Nanobody variants against a bacterial MoaD/ThiS family protein

Target, a MoaD/ThiS family protein: MNGQITILYFGHLAEMLGRESEILFLPRTIHDIQGLMAHLARRGENWTVVFEKPRESMKITVNKQFSEASTPVQSGDEIAFVAFSMA

Starting nanobody, numbered sequentially and not by an antibody scheme: QVQLQESGGGLVQAGGSLRLSCAASGRNFSILLMGWYRQAPGKEREFVATINSGGSTDYADSVKGRFTISRDNAKNTVYLQMNSLKPEDTAVYYCAAFVLLRTGGRYVLSKDSQYWGQGTQVTVSS

Backbone model:
């Protein structure tokens, strides 16, 4: 059984996606951040806008370390997608 | 807990240069990312540049080659060197930071991890 990950959405992303966080049971086909973003993009609407072709300004951390699309994702990971919000 | 203070804005002729500074102050925080956004009248605030704690930089296409972001880690300060300024660069420039907050001896991310400065005006005359 695949485990779960915690995903956090910061700034404008939280408003666009309608949530600040979620717990995701990690499909066995997802092995890295690129695969995770593709999975999230398939939800449609603003999810596609954010994750299909991510903006230069969006940053990603895995377990509080800045990461890239090729960074592995494993059960128990905390992943943050960060865009600065406009107050 | 964290405060950001911008400085260095002003009026400059096209082709000129300005250097913006942003100092982060406060207690019990560690900076993951700092950067600059700008907002011209009647427009949405847009990304300009970021630098992370390891020194990696990222720039909006509209400023690549003209602007340079840098950081003094000892002072929790970032700088934006703006060269070859154009009237289109006229905007209020906002410093932004994304930080870990110390809670109970650990540094964590929370909904209060993002901070903005009050902005500094840059005006580029033709």
């Amino acid at each position: 059984m695949n485990g779960q990950i915690t995903i956090l959405y910061f700034g404008h992303l939280a408003e666009m996606l309608g949530r600040e966080s979620e717990i995701l049971f990690l499909p066995r086909t997802i092995h890295d951040i690129q695969g995770l973003m593709a999975h999230l993009a398939r939800r449609g609407e603003n999810w596609t806008v954010v994750f299909e072709k991510p903006r230069e300004s969006m940053k990603i951390t895995v377990n509080k370390q800045f990461s890239e699309a090729s960074t592995p994702v494993q059960s128990g990971d905390e992943i943050a997608f960060v865009a600065f919000s406009m107050a | 807990q964290v405060q950001l203070q911008e400085s260095g804005g002003g009026l400059v002729q096209a082709g000129g240069s300005l250097r913006l500074s942003c100092a982060a102050s406060g207690r019990n925080f560690s900076i993951l990312l700092m950067g600059w956004y700008r907002q011209a009248p009647g427009k949405e605030r847009e990304f300009v540049a970021t630098i992370n704690s390891g020194g990696s930089t990222d720039y909006a296409d509209s400023v690549k080659g003209r602007f340079t972001i840098s950081r003094d880690n000892a002072k929790n300060t970032v700088y934006l060197q703006m060269n070859s300024l154009k009237p289109e660069d006229t905007a209020v420039y906002y410093c932004a930071a994304f930080v870990l907050l110390r809670t109970g001896g650990r540094y964590v991310l929370s909904k209060d991890s993002q901070y903005w400065g009050q902005g500094t005006q840059v005006t580029v005359s033709s």

All structures and binding outcomes here are computed, so experiments might show something different.

1. In which direction does the binder substitution Q114->Y push predicted binding? Result: Upward, and this candidate becomes the baseline. In the CDR3 loop, Q114 hydrogen-bonds to the backbone of target G11 and A83 and rests against target F84. Tyrosine gives up those bonds and lies against G11 and F84. Elsewhere, binder L109 reaches target K64, while binder L33 leaves F84. The trade suggests that covering this largely nonpolar patch is worth more than bonding to its backbone.

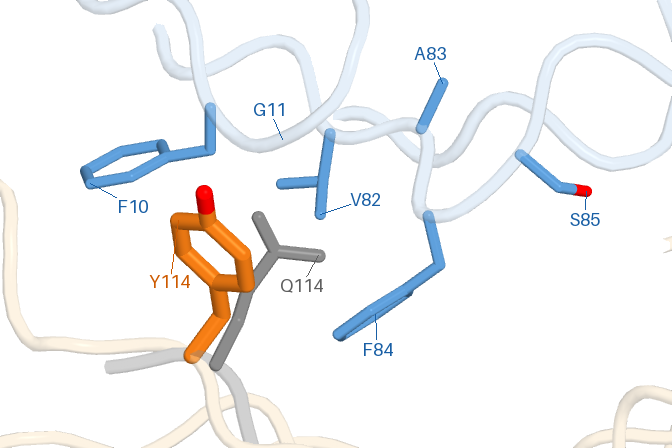
Q114->Y near target G11, A83 and F84, with the old side chain gray, the new one orange and target residues blue. Each close-up shows one of several predicted models, with close polar atoms joined by dashes; the discussion ignores those that don't recur across predictions.

2. Is modelled binding gained or reduced with D112->F and Y114->Q? Result: Sharply reduced, and the baseline stands. Binder D112, in CDR3, has no lasting target contact, whereas Y114 covers target G11 and F84. The candidate cannot be placed reliably on the target, so its contacts are unknown. Returning to glutamine probably costs something, but the phenylalanine's share cannot be separated out.

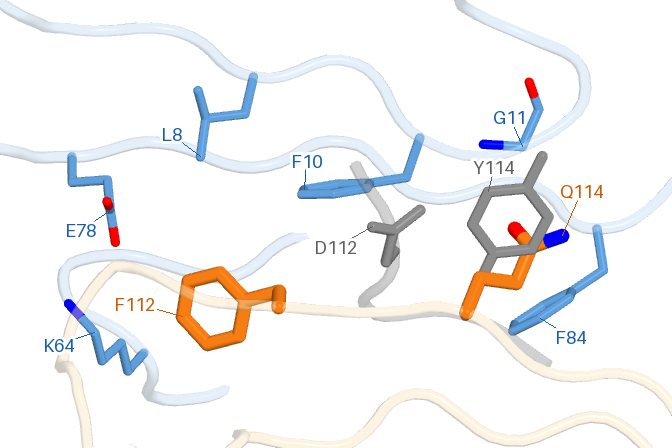
Y114->Q and D112->F overlaid on the baseline pose, with target F10, G11 and F84.

3. Is the nanobody expected to bind worse than the baseline after L32->G and Y59->W? Result: Yes, far worse. Binder L32, in CDR1, leans on target F66, while binder Y59, in CDR2, makes no consistent contact. No dependable complex emerges for the candidate. Glycine removes a hydrophobic side chain and may loosen the loop, though the bulky tryptophan could also be responsible.

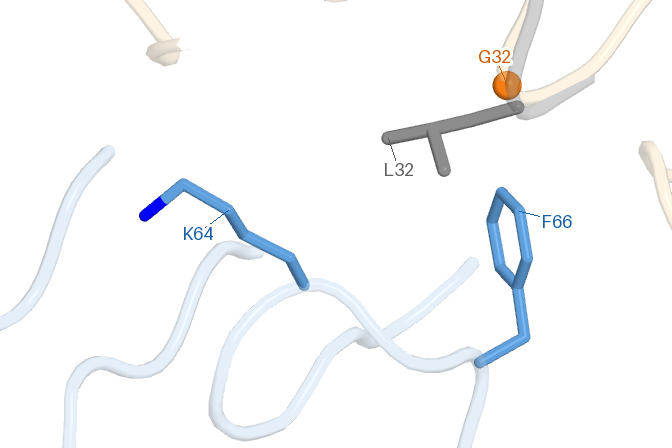
L32->G beside target K64 and F66.

4. Which way does L33->Y move computed binding? Result: Nowhere; it stays about level, and the baseline is kept. Like leucine, tyrosine at this CDR1 position touches target K59 and F66, and it adds a hydrogen bond to the backbone of target I60. Binder T50 gains a bond to K59 and binder Y37 meets target S85, but binder L109 loses target K64. Extra hydrogen bonds need not bring a net gain, perhaps because polar groups must shed water to form them.

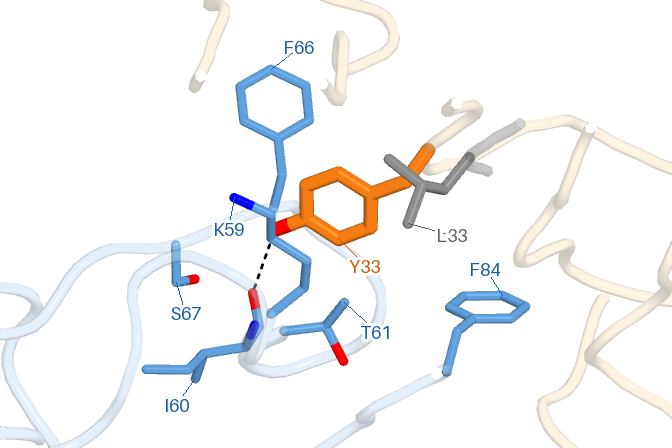
L33->Y among target K59, I60 and F66.

5. Is predicted binding gained or reduced with D58->S and Y114->M? Result: Gained, by a wide margin, and both substitutions enter the baseline. In CDR2, binder D58 forms a salt bridge with target K59 but sits near the like charge of target E56. Neutral serine hydrogen-bonds to K59 and touches E56, which now forms a salt bridge with the binder's own K64. Binder M114 keeps target G11 and F84 and adds target F10. Relief of charge repulsion and a more adaptable hydrophobic side chain are both plausible causes, and neither can be credited alone.

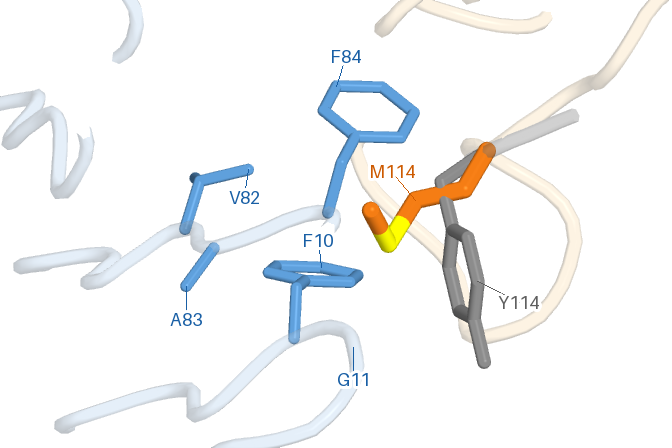
Y114->M with target F10, G11 and F84.

6. Do S110->N and M114->Q make a worse predicted binder than the baseline? Result: Yes, it is modelled to bind worse. Binder position 110, in CDR3, only grazes target F10 with either side chain. Q114 still meets target F10 and F84, but replaces methionine's packing against target G11 with a backbone hydrogen bond. This fits a preference for nonpolar surface at 114, as in candidate 1, although N110 may contribute.

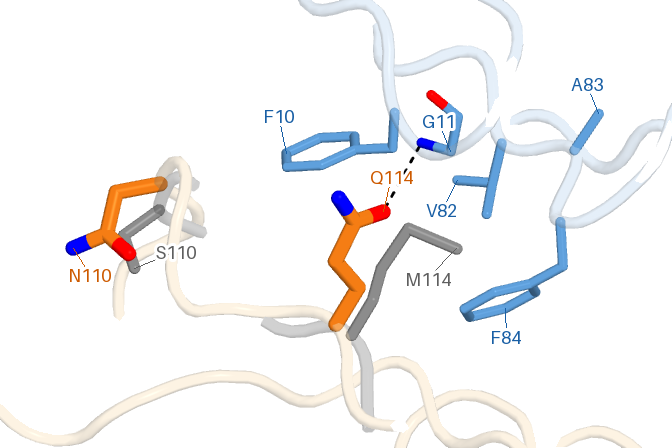
M114->Q and S110->N near target F10, G11 and F84.

7. In which direction does R102->L push modelled binding? Result: Neither way; it stays about the same, and R102 is retained. Neither arginine nor leucine at this CDR3 position holds a contact with the target, which probably explains why the charge is dispensable. A backbone hydrogen bond appears between binder F47 and target A87 without evident benefit.

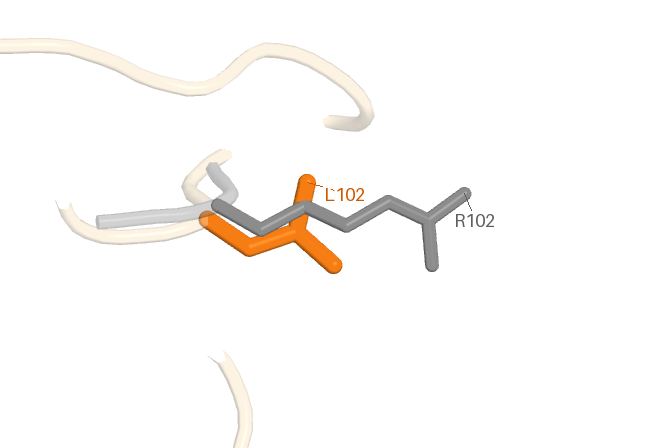
R102->L, with no target residue near enough to be drawn.

8. Is computed binding gained or reduced with Y107->L and L109->I? Result: Reduced, so neither CDR3 substitution is kept. Binder residue 107 just brushes target K64 before and after. Binder I109 retains leucine's contacts with the target strand residues L8 and F10 and adds target K64. These contacts do not explain the loss.

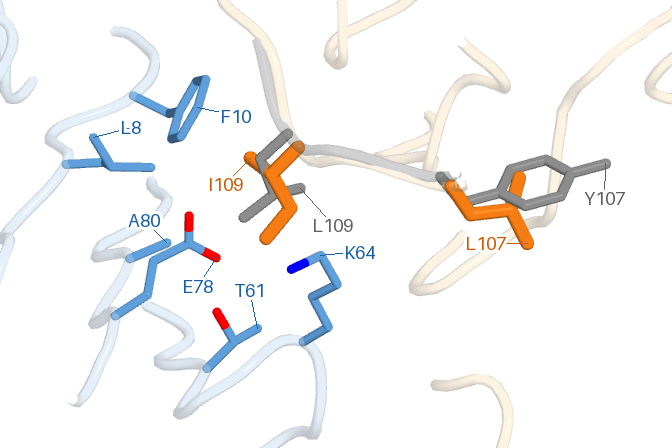
L109->I and Y107->L near target L8, F10 and K64.

9. After L32->P and Y107->W, is predicted binding worse than the baseline's? Result: Yes, much worse. Binder P32 still touches target F66, and W107 remains marginal to target K64. Binder F98 gains F66 and binder L109 gains target K64, but binder N52 loses F66, and the salt bridge from binder K64 to target E56 disappears. Proline's constrained backbone may distort CDR1, though an effect of the tryptophan cannot be excluded.

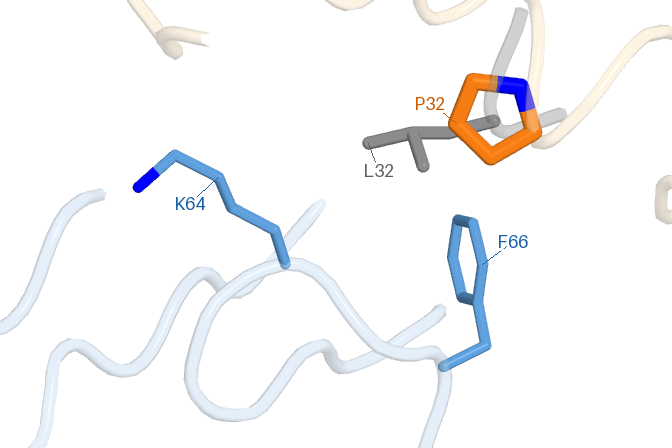
L32->P next to target K64 and F66.

10. Which way do L33->Y and L100->V move predicted binding? Result: Upward, and the pair joins the baseline. Binder Y33 keeps target K59 and F66 and hydrogen-bonds to the backbone of target I60 and S67. In CDR3, the smaller V100 still touches target K64. Binder L32 moves from F66 to target K64 and Q65, binder T50 bonds to K59, and binder S58 leaves target E56. Since L33->Y alone makes little difference on an earlier baseline, the gain may come from valine or from the way the substitutions combine.

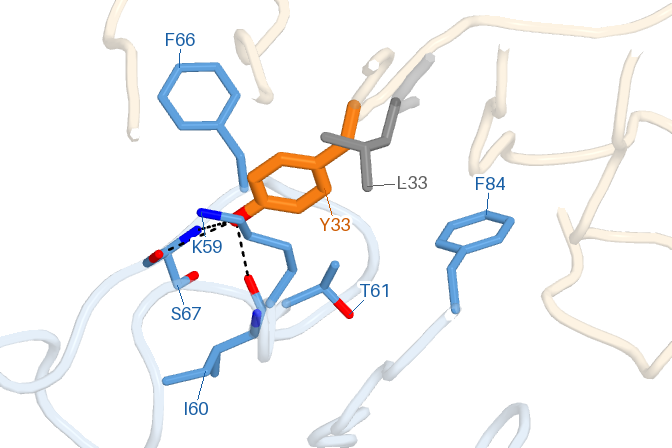
L33->Y with target K59, I60, F66 and S67.

11. Is modelled binding gained or reduced with M114->E? Result: Greatly reduced. Binder M114 covers target F10, G11 and F84; glutamate keeps only F84 of these and hydrogen-bonds to target S85. The nanobody shifts, bringing its L32 to target F10 and its Y33 to target T61, away from target K59. A likely reason is the cost of burying a negative charge against a nonpolar patch.

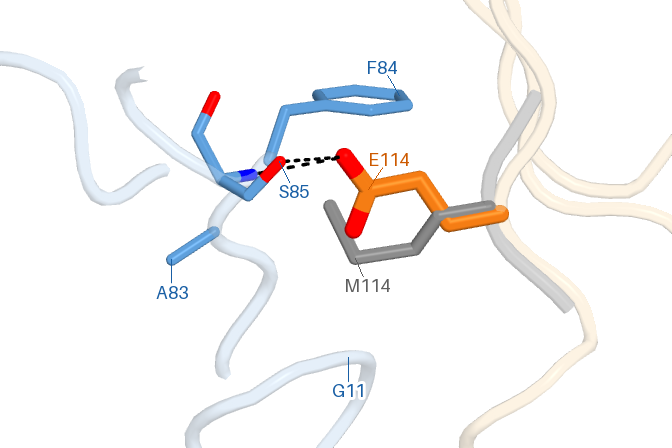
M114->E near target G11, F84 and S85, with the baseline binder overlaid on the candidate's pose.

12. Is the nanobody predicted to be a worse binder than the baseline after A96->F? Result: Yes, by a large margin. At the base of CDR3, both alanine and phenylalanine contact target F84, and the only contact lost is between binder S53 and target F66. That hardly accounts for so large a drop, but there may be too little room for a ring in place of a methyl group.

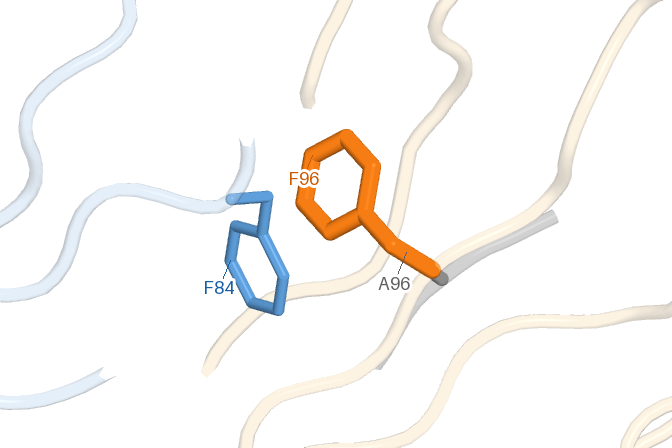
A96->F beside target F84.

13. In which direction does L32->F push computed binding? Result: Steeply downward. Binder L32 lies against target K64 and Q65, and with phenylalanine there is no trustworthy arrangement to inspect. Because this substitution comes alone, it suggests that hydrophobicity is not enough at 32, and that leucine's size or shape matters.

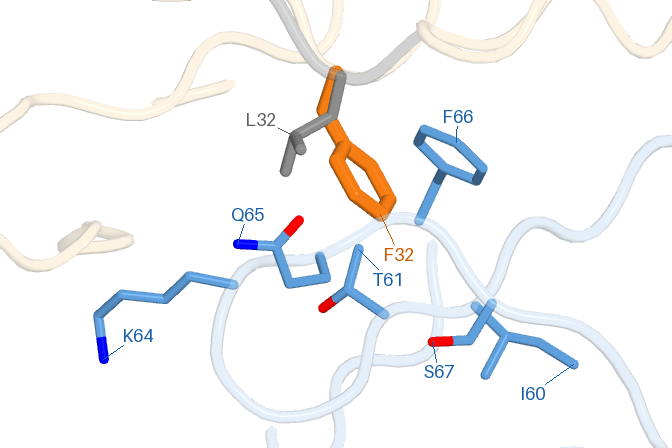
L32->F overlaid on the baseline pose, near target K64, Q65 and F66.

14. Is predicted binding gained or reduced with N52->T and M114->D? Result: Heavily reduced. In the baseline, binder N52 in CDR2 touches target F66, and M114 spans target F10, G11 and F84. The candidate's placement is too uncertain to give new contacts. Aspartate plausibly suffers the same charge penalty as glutamate at 114, but the threonine is not tested separately.

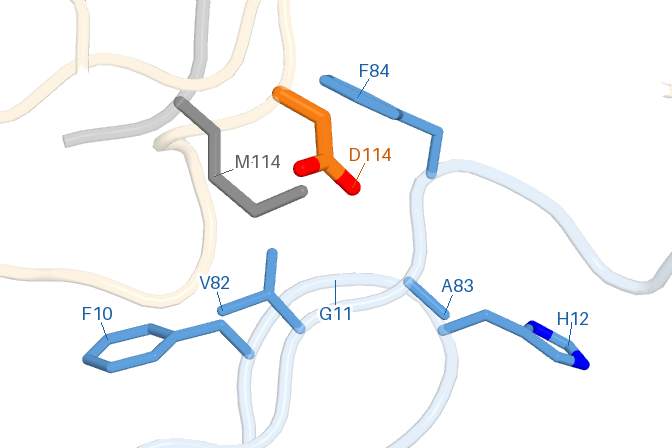
M114->D among target F10, G11 and F84.

15. Do L32->F and Y33->F leave modelled binding worse than the baseline's? Result: Yes, far worse. No reliable complex is obtained. Phenylalanine at binder 33 lacks the hydroxyl that tyrosine can offer to the backbone of target I60 and S67. However, L32->F, at the contact with target K64 and Q65, is very damaging by itself, so this candidate says little about that hydroxyl's value.

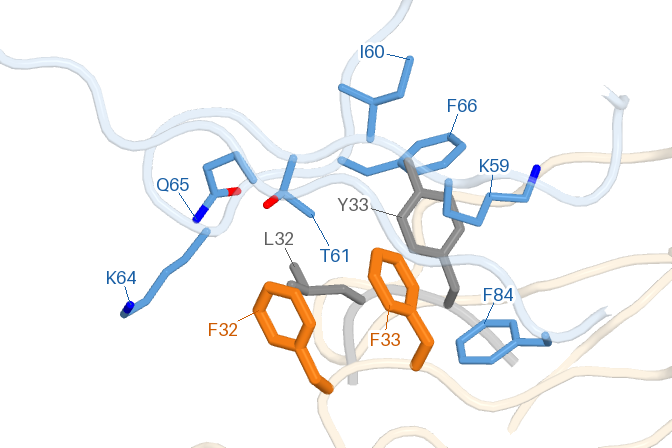
Y33->F and L32->F with target K59, I60, K64, Q65 and F66.

16. Which way do L32->Y and S58->Y move expected binding? Result: Far downward. Binder L32 meets target K64 and Q65, and binder S58 hydrogen-bonds to target K59; where the tyrosines would sit is unresolved. A ring at 32 may repeat the difficulty of candidate 13, and one at 58 could crowd K59, but their effects cannot be told apart.

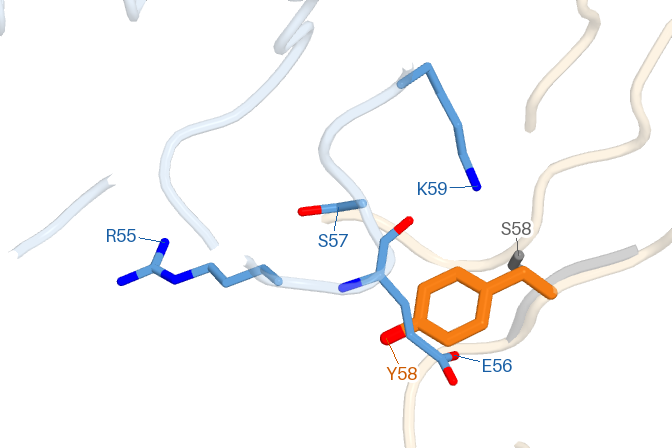
S58->Y overlaid on the baseline pose, near target E56, S57 and K59.

17. Is computed binding gained or reduced with F98->W? Result: Strongly reduced. Binder F98, in CDR3, nestles among target F10, T61, V82 and F84, mostly strand residues. The tryptophan candidate has no well-defined position on the target. This largely hydrophobic site probably fits a single ring more readily than the larger indole.

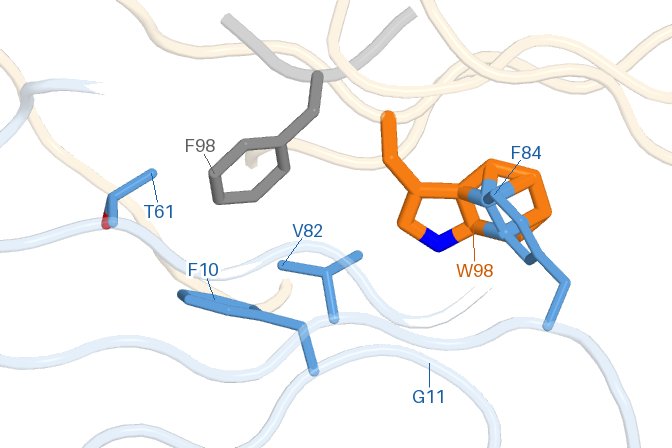
F98->W amid target F10, T61, V82 and F84.

18. Is the nanobody expected to bind worse than the baseline after N52->F? Result: Yes, much worse. Binder N52 rests against target F66, so a phenylalanine might seem a natural stacking partner, yet no credible complex results. The space beside F66 may require a compact or polar side chain.

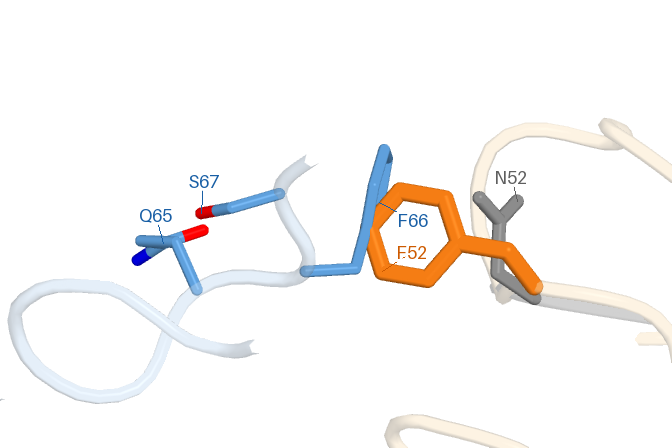
N52->F overlaid on the baseline pose, beside target Q65, F66 and S67.

The best design overall is candidate 10, which carries L33->Y, D58->S, L100->V and Q114->M and is predicted to bind far better than the starting nanobody.

Its sequence is: QVQLQESGGGLVQAGGSLRLSCAASGRNFSILYMGWYRQAPGKEREFVATINSGGSTSYADSVKGRFTISRDNAKNTVYLQMNSLKPEDTAVYYCAAFVVLRTGGRYVLSKDSMYWGQGTQVTVSS

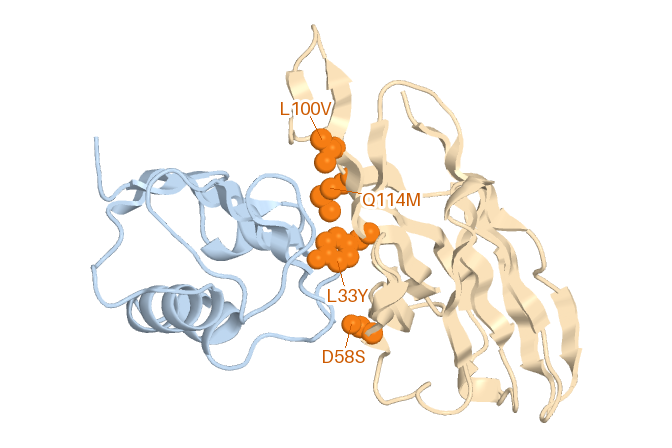
The whole final complex, with the target pale blue, the binder pale orange and side chains that differ from the start as orange spheres.

The predictions favor a binder that covers the target's hydrophobic surface around F10, V82 and F84 with closely fitted side chains. That means phenylalanine at binder 98, a small alanine at 96 and an uncharged, largely nonpolar residue at 114, where methionine features in the best design and tyrosine also outperforms glutamine. Binder L109 extends the cover to target L8, and the binder's framework residues Y37 and W116 also contact target F84.

Around target K59 and F66, the favored binder combines Y33, which reaches the target backbone, with compact polar residues at 50, 52 and 58. Neutral S58 bonds to target K59 without placing a negative charge near target E56, which pairs with binder K64. Aliphatic binder residues L32 and V100 lie against target K64. The support for Y33, S58 and V100 comes from paired substitutions, so their individual worth is uncertain.

The predictions argue against acidic residues at binder 114 and against added aromatic bulk at 32, 52, 96 or 98. Every candidate that replaces L32 fares far worse, although only phenylalanine is tested alone. Across the series, suitable size and polarity appear to be better guides to predicted binding than the mere appearance of a new contact.